# Side-chain edits to a minibinder against a Sphingomonas ATP-binding protein

The site on this Sphingomonas ATP-binding protein poses a problem of mixed chemistry. Its largely helical surface sets nonpolar side chains among acidic and basic ones, so a binder must cover greasy patches while accommodating charged groups that are costly to take out of water. All structures and effects described here come from computation, not from experiment.

Target sequence: MNKRESNSGPVNCRLKGRNAVLQAVGAARAFGEAQSLTHDNCARLCIVIEELVANLYEHGGLTDEDRVELSMARAPEGTRVTIVDPGHPFDPRSAIPRGERPEGGGGAGLDIVRSWARICDYSATPEGNRLELLLPDRCP

Starting binder, 77 residues: MSKREKIKEMFKILAKAYLANTEDALEEGVALAKEFLEEKSDDKRFKKFLKEFKKYDTPYEKVAEAIKFLGLVLERD

Folding the sequences together gives this model.
């Protein structure tokens, strides 16, 4: 765990392996606490990050050796999140509905991301993908 | 309180339980969510979700899914 000199500053985390989702959620909770987010906004941040990172492993072709970079920073309207991954391209704005949950999990998670967050940018290259989104603060 | 305000209040309660992430907090969140969903079960969306809610395996999952459901209701209503 690398802390910046300011507890209020941006956070950048490198995630790897089977624990990547748990690491991402823990980082989001720590960020929300450090930034004094309301419980509502902190939970929304954690849930969005959980869905996005889990999706990379479910659909992005990542292995235990691959690394995912997660960055979080405050912005005037809310929290800006950036995720960089070496997986297969998958723009969340163009996700095809998956229908019912065939095996007890799955594709409905991106519905919550699109409902709660604004996808600001998505780019894909042969070396990987970068997703940037803004999660607006909600009033209690 | 209006219906929307009651949903917002339940969302906040569940968010606190989710973030606390202890067995006791999550189990309390589950109990409160179940009671709230049962009170709203004359609404088809809540009745359908209540059936799904009972099927989730863990208190963590139940609370997280309830937060997602209430969040979607707040966005559409």
């Amino acid at each position: 765990m690398n802390k910046r000199e300011s507890n209020s500053g941006p956070v950048n985390c490198r995630l790897k392996g089977r624990n990547a989702v748990l690491q991402a959620v823990g980082a989001a909770r720590a960020f929300g606490e450090a930034q004094s987010l309301t419980h509502d906004n902190c939970a929304r941040l954690c849930i969005v990050i959980e869905e996005l990172v889990a999706n990379l492993y479910e659909h992005g072709g990542l292995t235990d050796e691959d690394r995912v970079e997660l960055s979080m920073a405050r912005a005037p309207e809310g929290t800006r999140v950036t995720i960089v991954d070496p997986g297969h391209p998958f723009d969340p704005r163009s996700a095809i509905p998956r229908g019912e949950r065939p095996e007890g999990g799955g594709g409905a998670g991106l519905d919550i991301v699109r409902s709660w967050a604004r996808i600001c940018d998505y780019s894909a290259t042969p070396e990987g993908n970068r997703l940037e989104l803004l999660l607006p603060d909600r009033c209690p | 309180m209006s219906k929307r305000e009651k949903i917002k209040e339940m969302f906040k309660i569940l968010a606190k339980a989710y973030l606390a992430n202890t067995e006791d907090a999550l189990e309390e969140g589950v109990a409160l969510a179940k009671e709230f969903l049962e009170e709203k079960s004359d609404d088809k969306r809540f009745k359908k979700f209540l059936k799904e809610f009972k099927k989730y395996d863990t208190p963590y999952e139940k609370v997280a899914e309830a937060i997602k459901f209430l969040g979607l209701v707040l966005e559409r209503d």

The starting binder meets the target through two helices. On helix 1, F11 lies against target D40, R44 and W116, while A15, K16, Y18 and L19 cover the stretch from target H39 to I47. On helix 4, I67, K68 and L72 cover target I47 and I112, and Y60, K68 and E75 pair with target E50, E51 and R138, respectively. Each candidate is built on, and compared with, the current lead, initially this design.

## I67L and R76N

Due to I67L and R76N, the predicted interaction is greatly reinforced. Both edits lie on helix 4. Position 67 rests on target I47 before and after, and position 76 has no stable contact in either form, so the contacts alone do not explain the gain. Leucine, which branches farther from the backbone than isoleucine, may fit the surface or the helix better. This candidate becomes the lead.

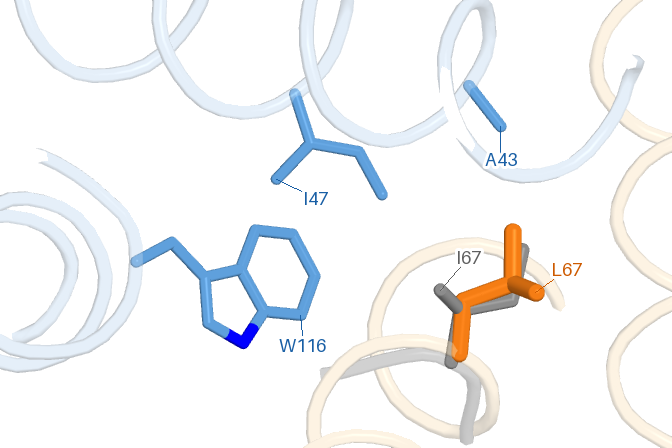
I67L near target A43, I47 and W116, with the old side chain gray, the new one orange and target residues blue. Here and below, any dashes link polar atoms that lie close in one sampled model; only those that persist from model to model count as bonds in the text.

## K8Q and A64M

The K8Q/A64M variant, modelled in complex with the target, is seemingly a stronger binder. On helix 4, A64 hardly reaches target I47, whereas methionine lies against both I47 and E50. On helix 1, K8Q gives up only a glancing contact with target P140. The longer nonpolar side chain at 64 plausibly fills unused space, though its effect is not isolated. Both edits are kept.

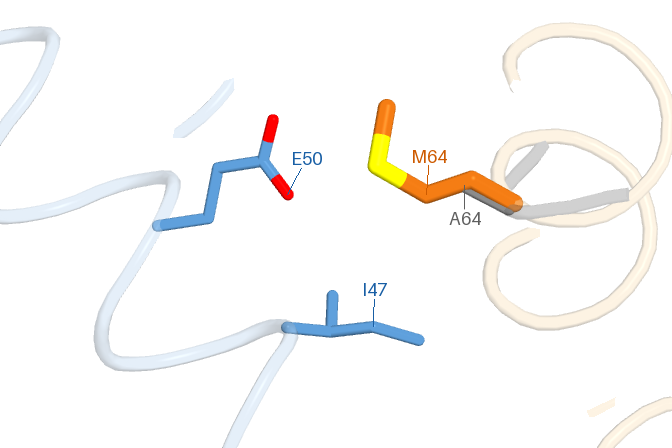
A64M with target I47 and E50.

## K16W and E75W

Predicted affinity for the K16W/E75W variant goes down sharply. Position 16 stays against target H39, but neighbouring A15 loses its hold there. On helix 4, E75 forms salt bridges with target R44 and R138; tryptophan lies against these and W116 without offsetting their charge. Gains elsewhere, including a hydrogen bond from binder Y18 to target E50, do not compensate. Either bulky ring could be responsible, and neither is kept.

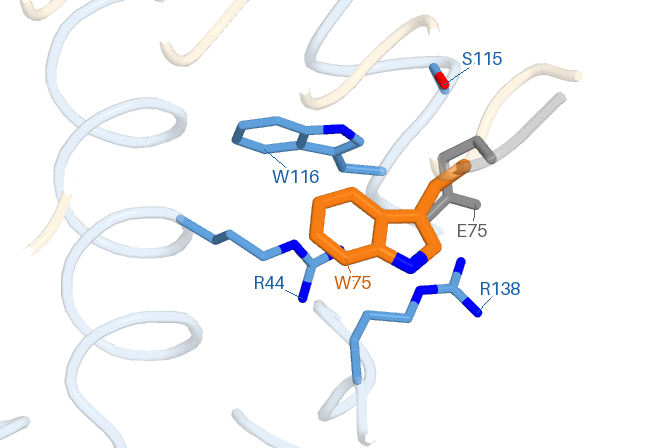
E75W with target R44, S115, W116 and R138.

## N21G and L67I

There is reason to expect that N21G with L67I makes binding weaker. The loop edit removes a marginal contact with target R29, and the restored isoleucine still touches target I47. Together with the first candidate, this suggests that leucine suits position 67 better, although a more flexible glycine loop could also contribute. The lead is unchanged.

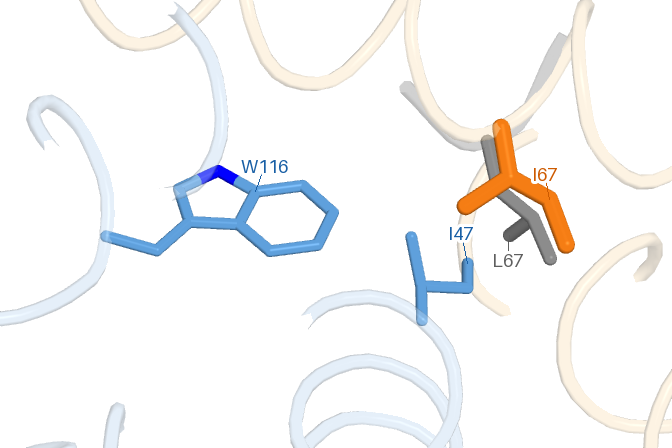
L67I with target I47 and W116.

## F11L and L67I

In terms of predicted binding, F11L with L67I is a long step backward from the current lead. The ring of F11 spans target D40, R44 and W116, and leucine keeps steady contact with none of them. Binder E75 also loses its salt bridge to target R44, while position 67 remains on I47. The drop exceeds that of the previous L67I candidate, which points to the missing ring as an added cost. The edits are discarded.

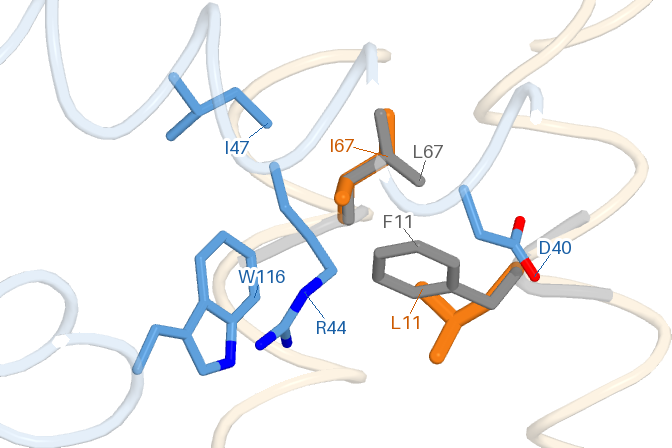
F11L and L67I with target D40, R44, I47 and W116.

## K12S, A20E and M64F

Due to K12S, A20E and M64F, the modelled interaction is reinforced. On helix 1, serine makes a hydrogen bond to target D40 where lysine had no lasting contact, and position 20 stays free of the target. F64 extends the methionine's coverage of target I47 and E50 to E51.

Nearby, binder Q8 now also bonds to target D40, and Y18 to target E50 and the C46 backbone, while the A15 contact with H39 and the E75 bridge to R44 lapse. Broader packing and added hydrogen bonds may both help. All three edits enter the lead.

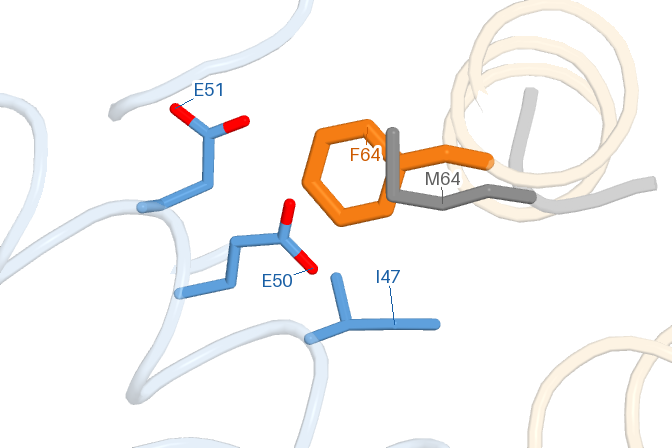
M64F with target I47, E50 and E51.

## Y56F and E75D

The Y56F/E75D variant, modelled with the target, is seemingly a much weaker binder, and it adopts a different pose. Loop position 56 is off the interface in both forms. The shorter aspartate pairs with target R44 and R138 but lacks the glutamate's packing on W116. Keeping the charge is evidently not enough, though the altered pose makes the cause hard to assign. The lead stands.

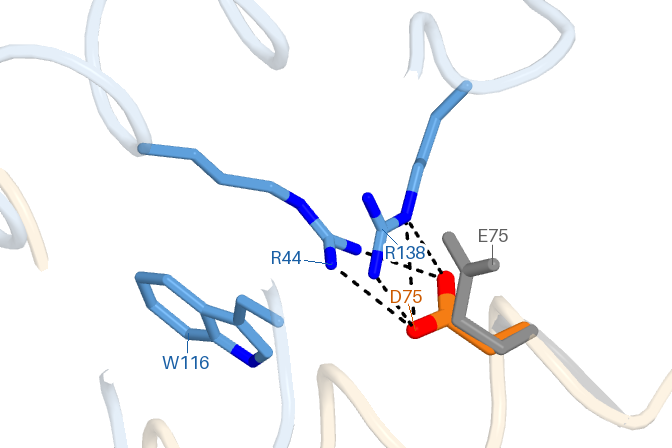
E75D with target R44, W116 and R138, the old binder laid onto the new pose.

## Y18M and Y60R

Predicted affinity for the Y18M/Y60R variant stays about the same. M18 retains packing on target A43 and I47 but loses the tyrosine's contact with C46 and its hydrogen bonds. R60 replaces a hydrogen bond and packing against target E50 with a salt bridge. Binder E75 regains target R44, and L72 leaves target D111. Gains and losses may cancel, and the edits are not adopted.

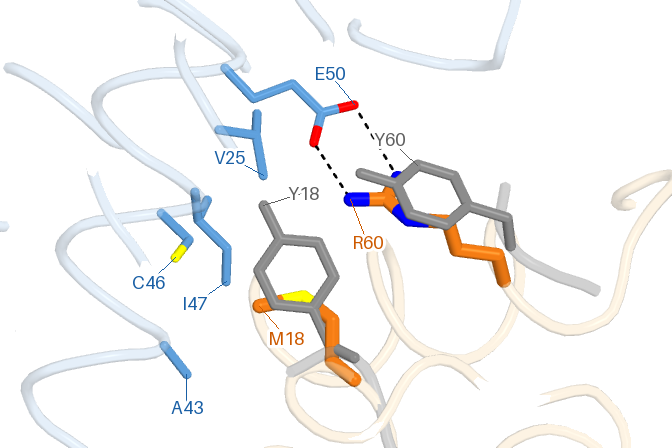
Y18M and Y60R with target V25, A43, C46, I47 and E50.

## F49V, Y60R and G71R

There is reason to expect that F49V, Y60R and G71R together make binding far weaker. R60 again pairs with target E50, as in the preceding neutral candidate, so suspicion falls on the other edits. On helix 4, G71 only grazes target I112 and W116; arginine lies on W116 but brings positive charge close to target R44 and R138, a likely repulsion. Position 49, on helix 3, has no steady target contact, though shrinking it could loosen the binder's fold. None is retained.

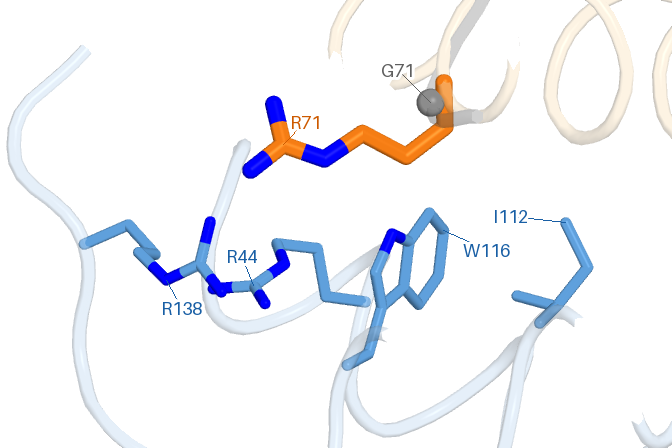
G71R with target R44, I112, W116 and R138.

## L19W, L67F and K68I

In terms of predicted binding, the L19W/L67F/K68I candidate falls far behind the current lead. W19 keeps the backbone hydrogen bond to target R29 but trades A43 for E33. F67 spreads from target I47 onto A43 and W116. I68 stays on target I47 and I112 and adds A108, but forfeits the lysine's salt bridge to E51. Binder Q8 and Y18 also lose bonds to target D40 and C46, respectively. Crowding and the lost charge pair are both plausible causes, and the lead is unchanged.

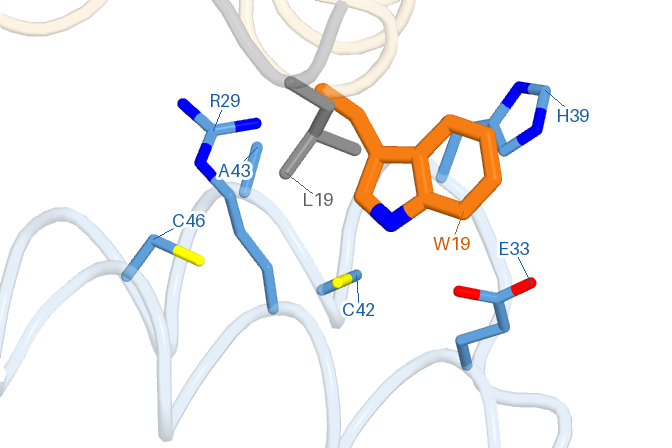
L19W with target R29, E33, H39, C42, A43 and C46.

## E52S and E75K

With E52S and E75K, the modelled interaction is essentially undisturbed. Serine removes a negative charge on helix 3 that sits near target E103. K75 gives up target W116 and R138 and merely brushes S115. Relief of one repulsion may offset the lost salt bridge, or both may matter little; either way, glutamate at 75 is not indispensable. The pair is not carried forward.

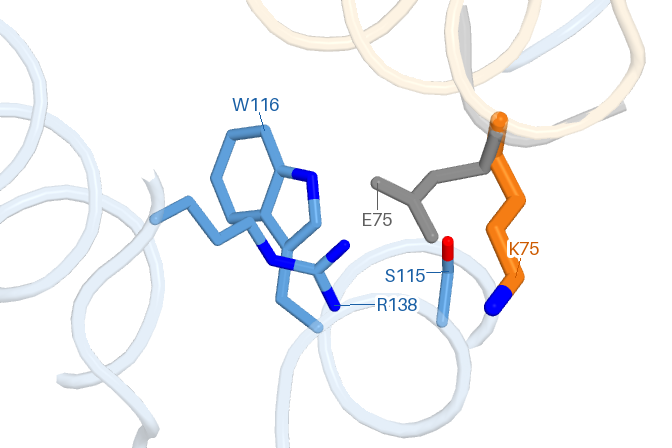
E75K with target S115, W116 and R138.

## F11D, F64N and L72F

The F11D/F64N/L72F variant, modelled with the target, is seemingly a far weaker binder, with a shifted pose. D11 exchanges the ring's packing for a salt bridge to target R138. N64 leaves target I47 and E50 and scarcely meets E51. F72 loses the leucine's contact with target I112 and only skims D111. Nonpolar packing thus fails on both helices at once, probably more than a new charge pair can repay. The edits are dropped.

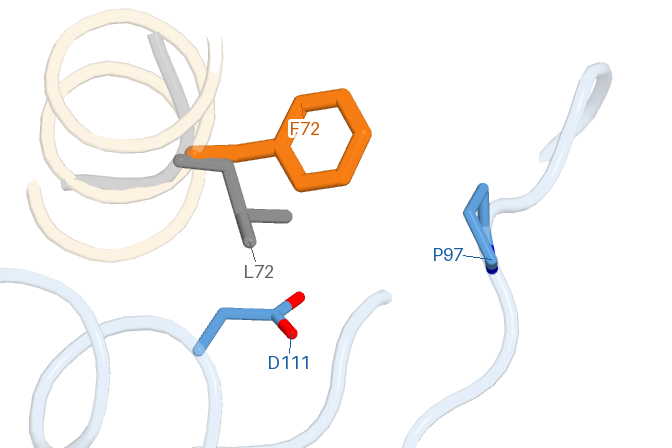
L72F with target P97 and D111, the old binder laid onto the new pose.

## P59N and E65D

Predicted affinity for the P59N/E65D variant is practically unchanged. Both positions lie on helix 4, and neither holds a contact with the target before or after, which fits the neutral result. The lead remains as it is.

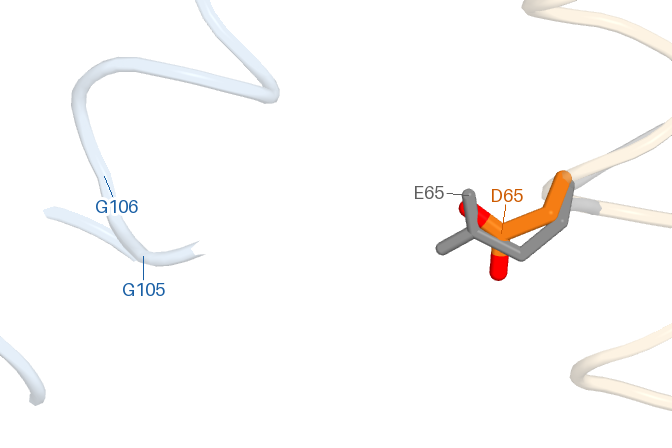
E65D with target G105 and G106.

## S12G, L72I and E75Q

There is reason to expect that S12G, L72I and E75Q together weaken binding. Glycine removes the hydrogen bond to target D40 and may destabilize helix 1. I72 keeps target I112 but loses D111. Q75 replaces the R138 salt bridge and W116 packing with hydrogen bonds to target R138 and the S115 backbone. Several small losses may add up, and none of these edits is kept.

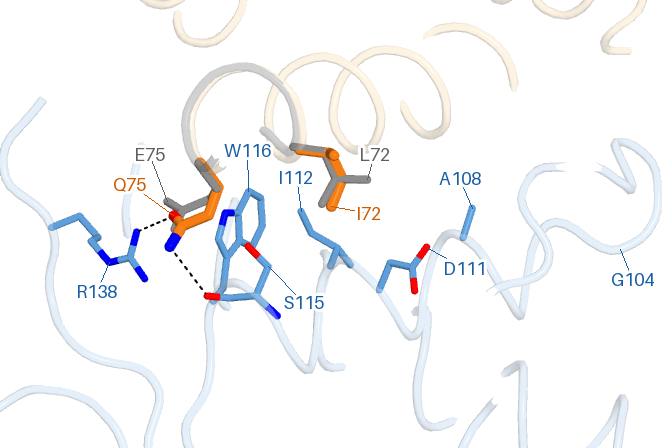
L72I and E75Q with target G104, A108, D111, I112, S115, W116 and R138.

## E52R and Y56A

In terms of predicted binding, E52R with Y56A is neither a gain nor a loss. Arginine removes the like-charge approach to target E103 but only grazes the target's G105 to G107 stretch, and position 56 remains out of contact. As with E52S, removing this apparent repulsion brings no net benefit. The lead is retained.

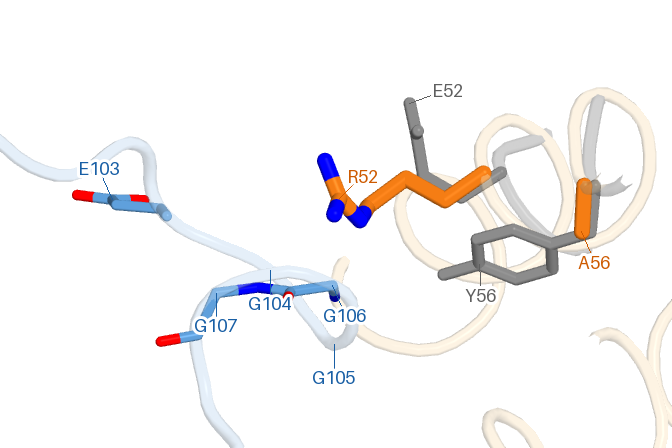
E52R and Y56A with target E103 and G104 to G107.

## A15Q, L19W and E65M

Due to A15Q, L19W and E65M, the predicted interaction is undermined. Where alanine made only light contact, Q15 bonds to target D40 and rests on A43, but binder Q8, F11 and S12 all lose their contacts with D40. W19 again leaves target A43 and reaches E33, and position 65 stays off the interface. Larger side chains on helix 1 appear to displace existing contacts. The edits are not adopted.

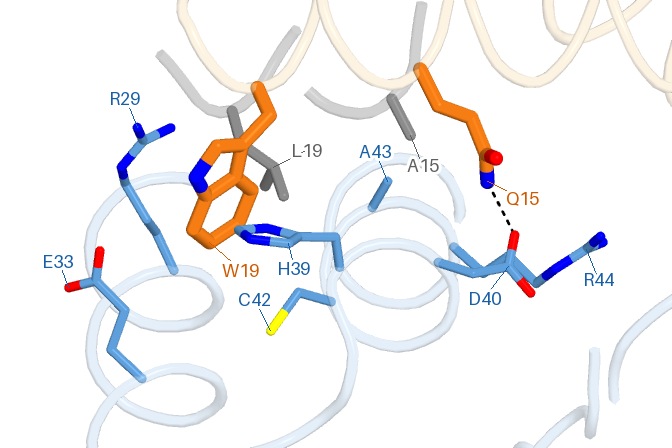
L19W and A15Q with target R29, E33, H39, D40, C42, A43 and R44.

## The resulting design and the preferences of the site

The best design is the lead established by K12S, A20E and M64F, which also carries K8Q, I67L and R76N. Its interface is modelled with confidence, and it is predicted to bind far better than the starting binder.

Final sequence: MSKREKIQEMFSILAKAYLENTEDALEEGVALAKEFLEEKSDDKRFKKFLKEFKKYDTPYEKVFEALKFLGLVLEND

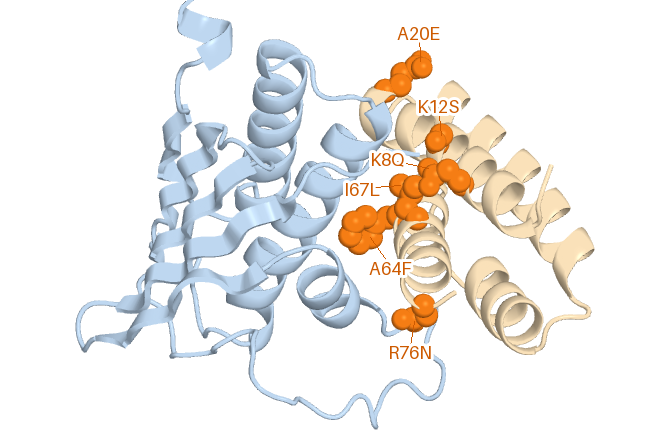
The whole final complex, with the target pale blue, the binder pale orange and side chains that differ from the start as orange spheres.

The predictions favor well-fitted nonpolar packing edged by polar partners. Around target I47, they favor leucine at binder position 67 and a large hydrophobic side chain, such as phenylalanine, at 64. The aromatic ring at 11 appears important over target D40, R44 and W116, and leucines at 19 and 72 cover the patches around target A43 and I112. At the edges, binder Q8 and S12 donate hydrogen bonds to target D40, and K68 pairs with E51. Tyrosines at 18 and 60 serve target E50, although methionine and arginine together do about as well. E75 suits target W116 and R138 but is replaceable in at least one context.

Since every candidate combines edits, the cautions are inferences. The predictions disfavor smaller side chains at 11, isoleucine at 67, extra bulk at 15 and 19, tryptophan or aspartate at 75, and arginine at 71, beside the target's own arginines. Edits at 52, 59 and 65 offer no predicted gain.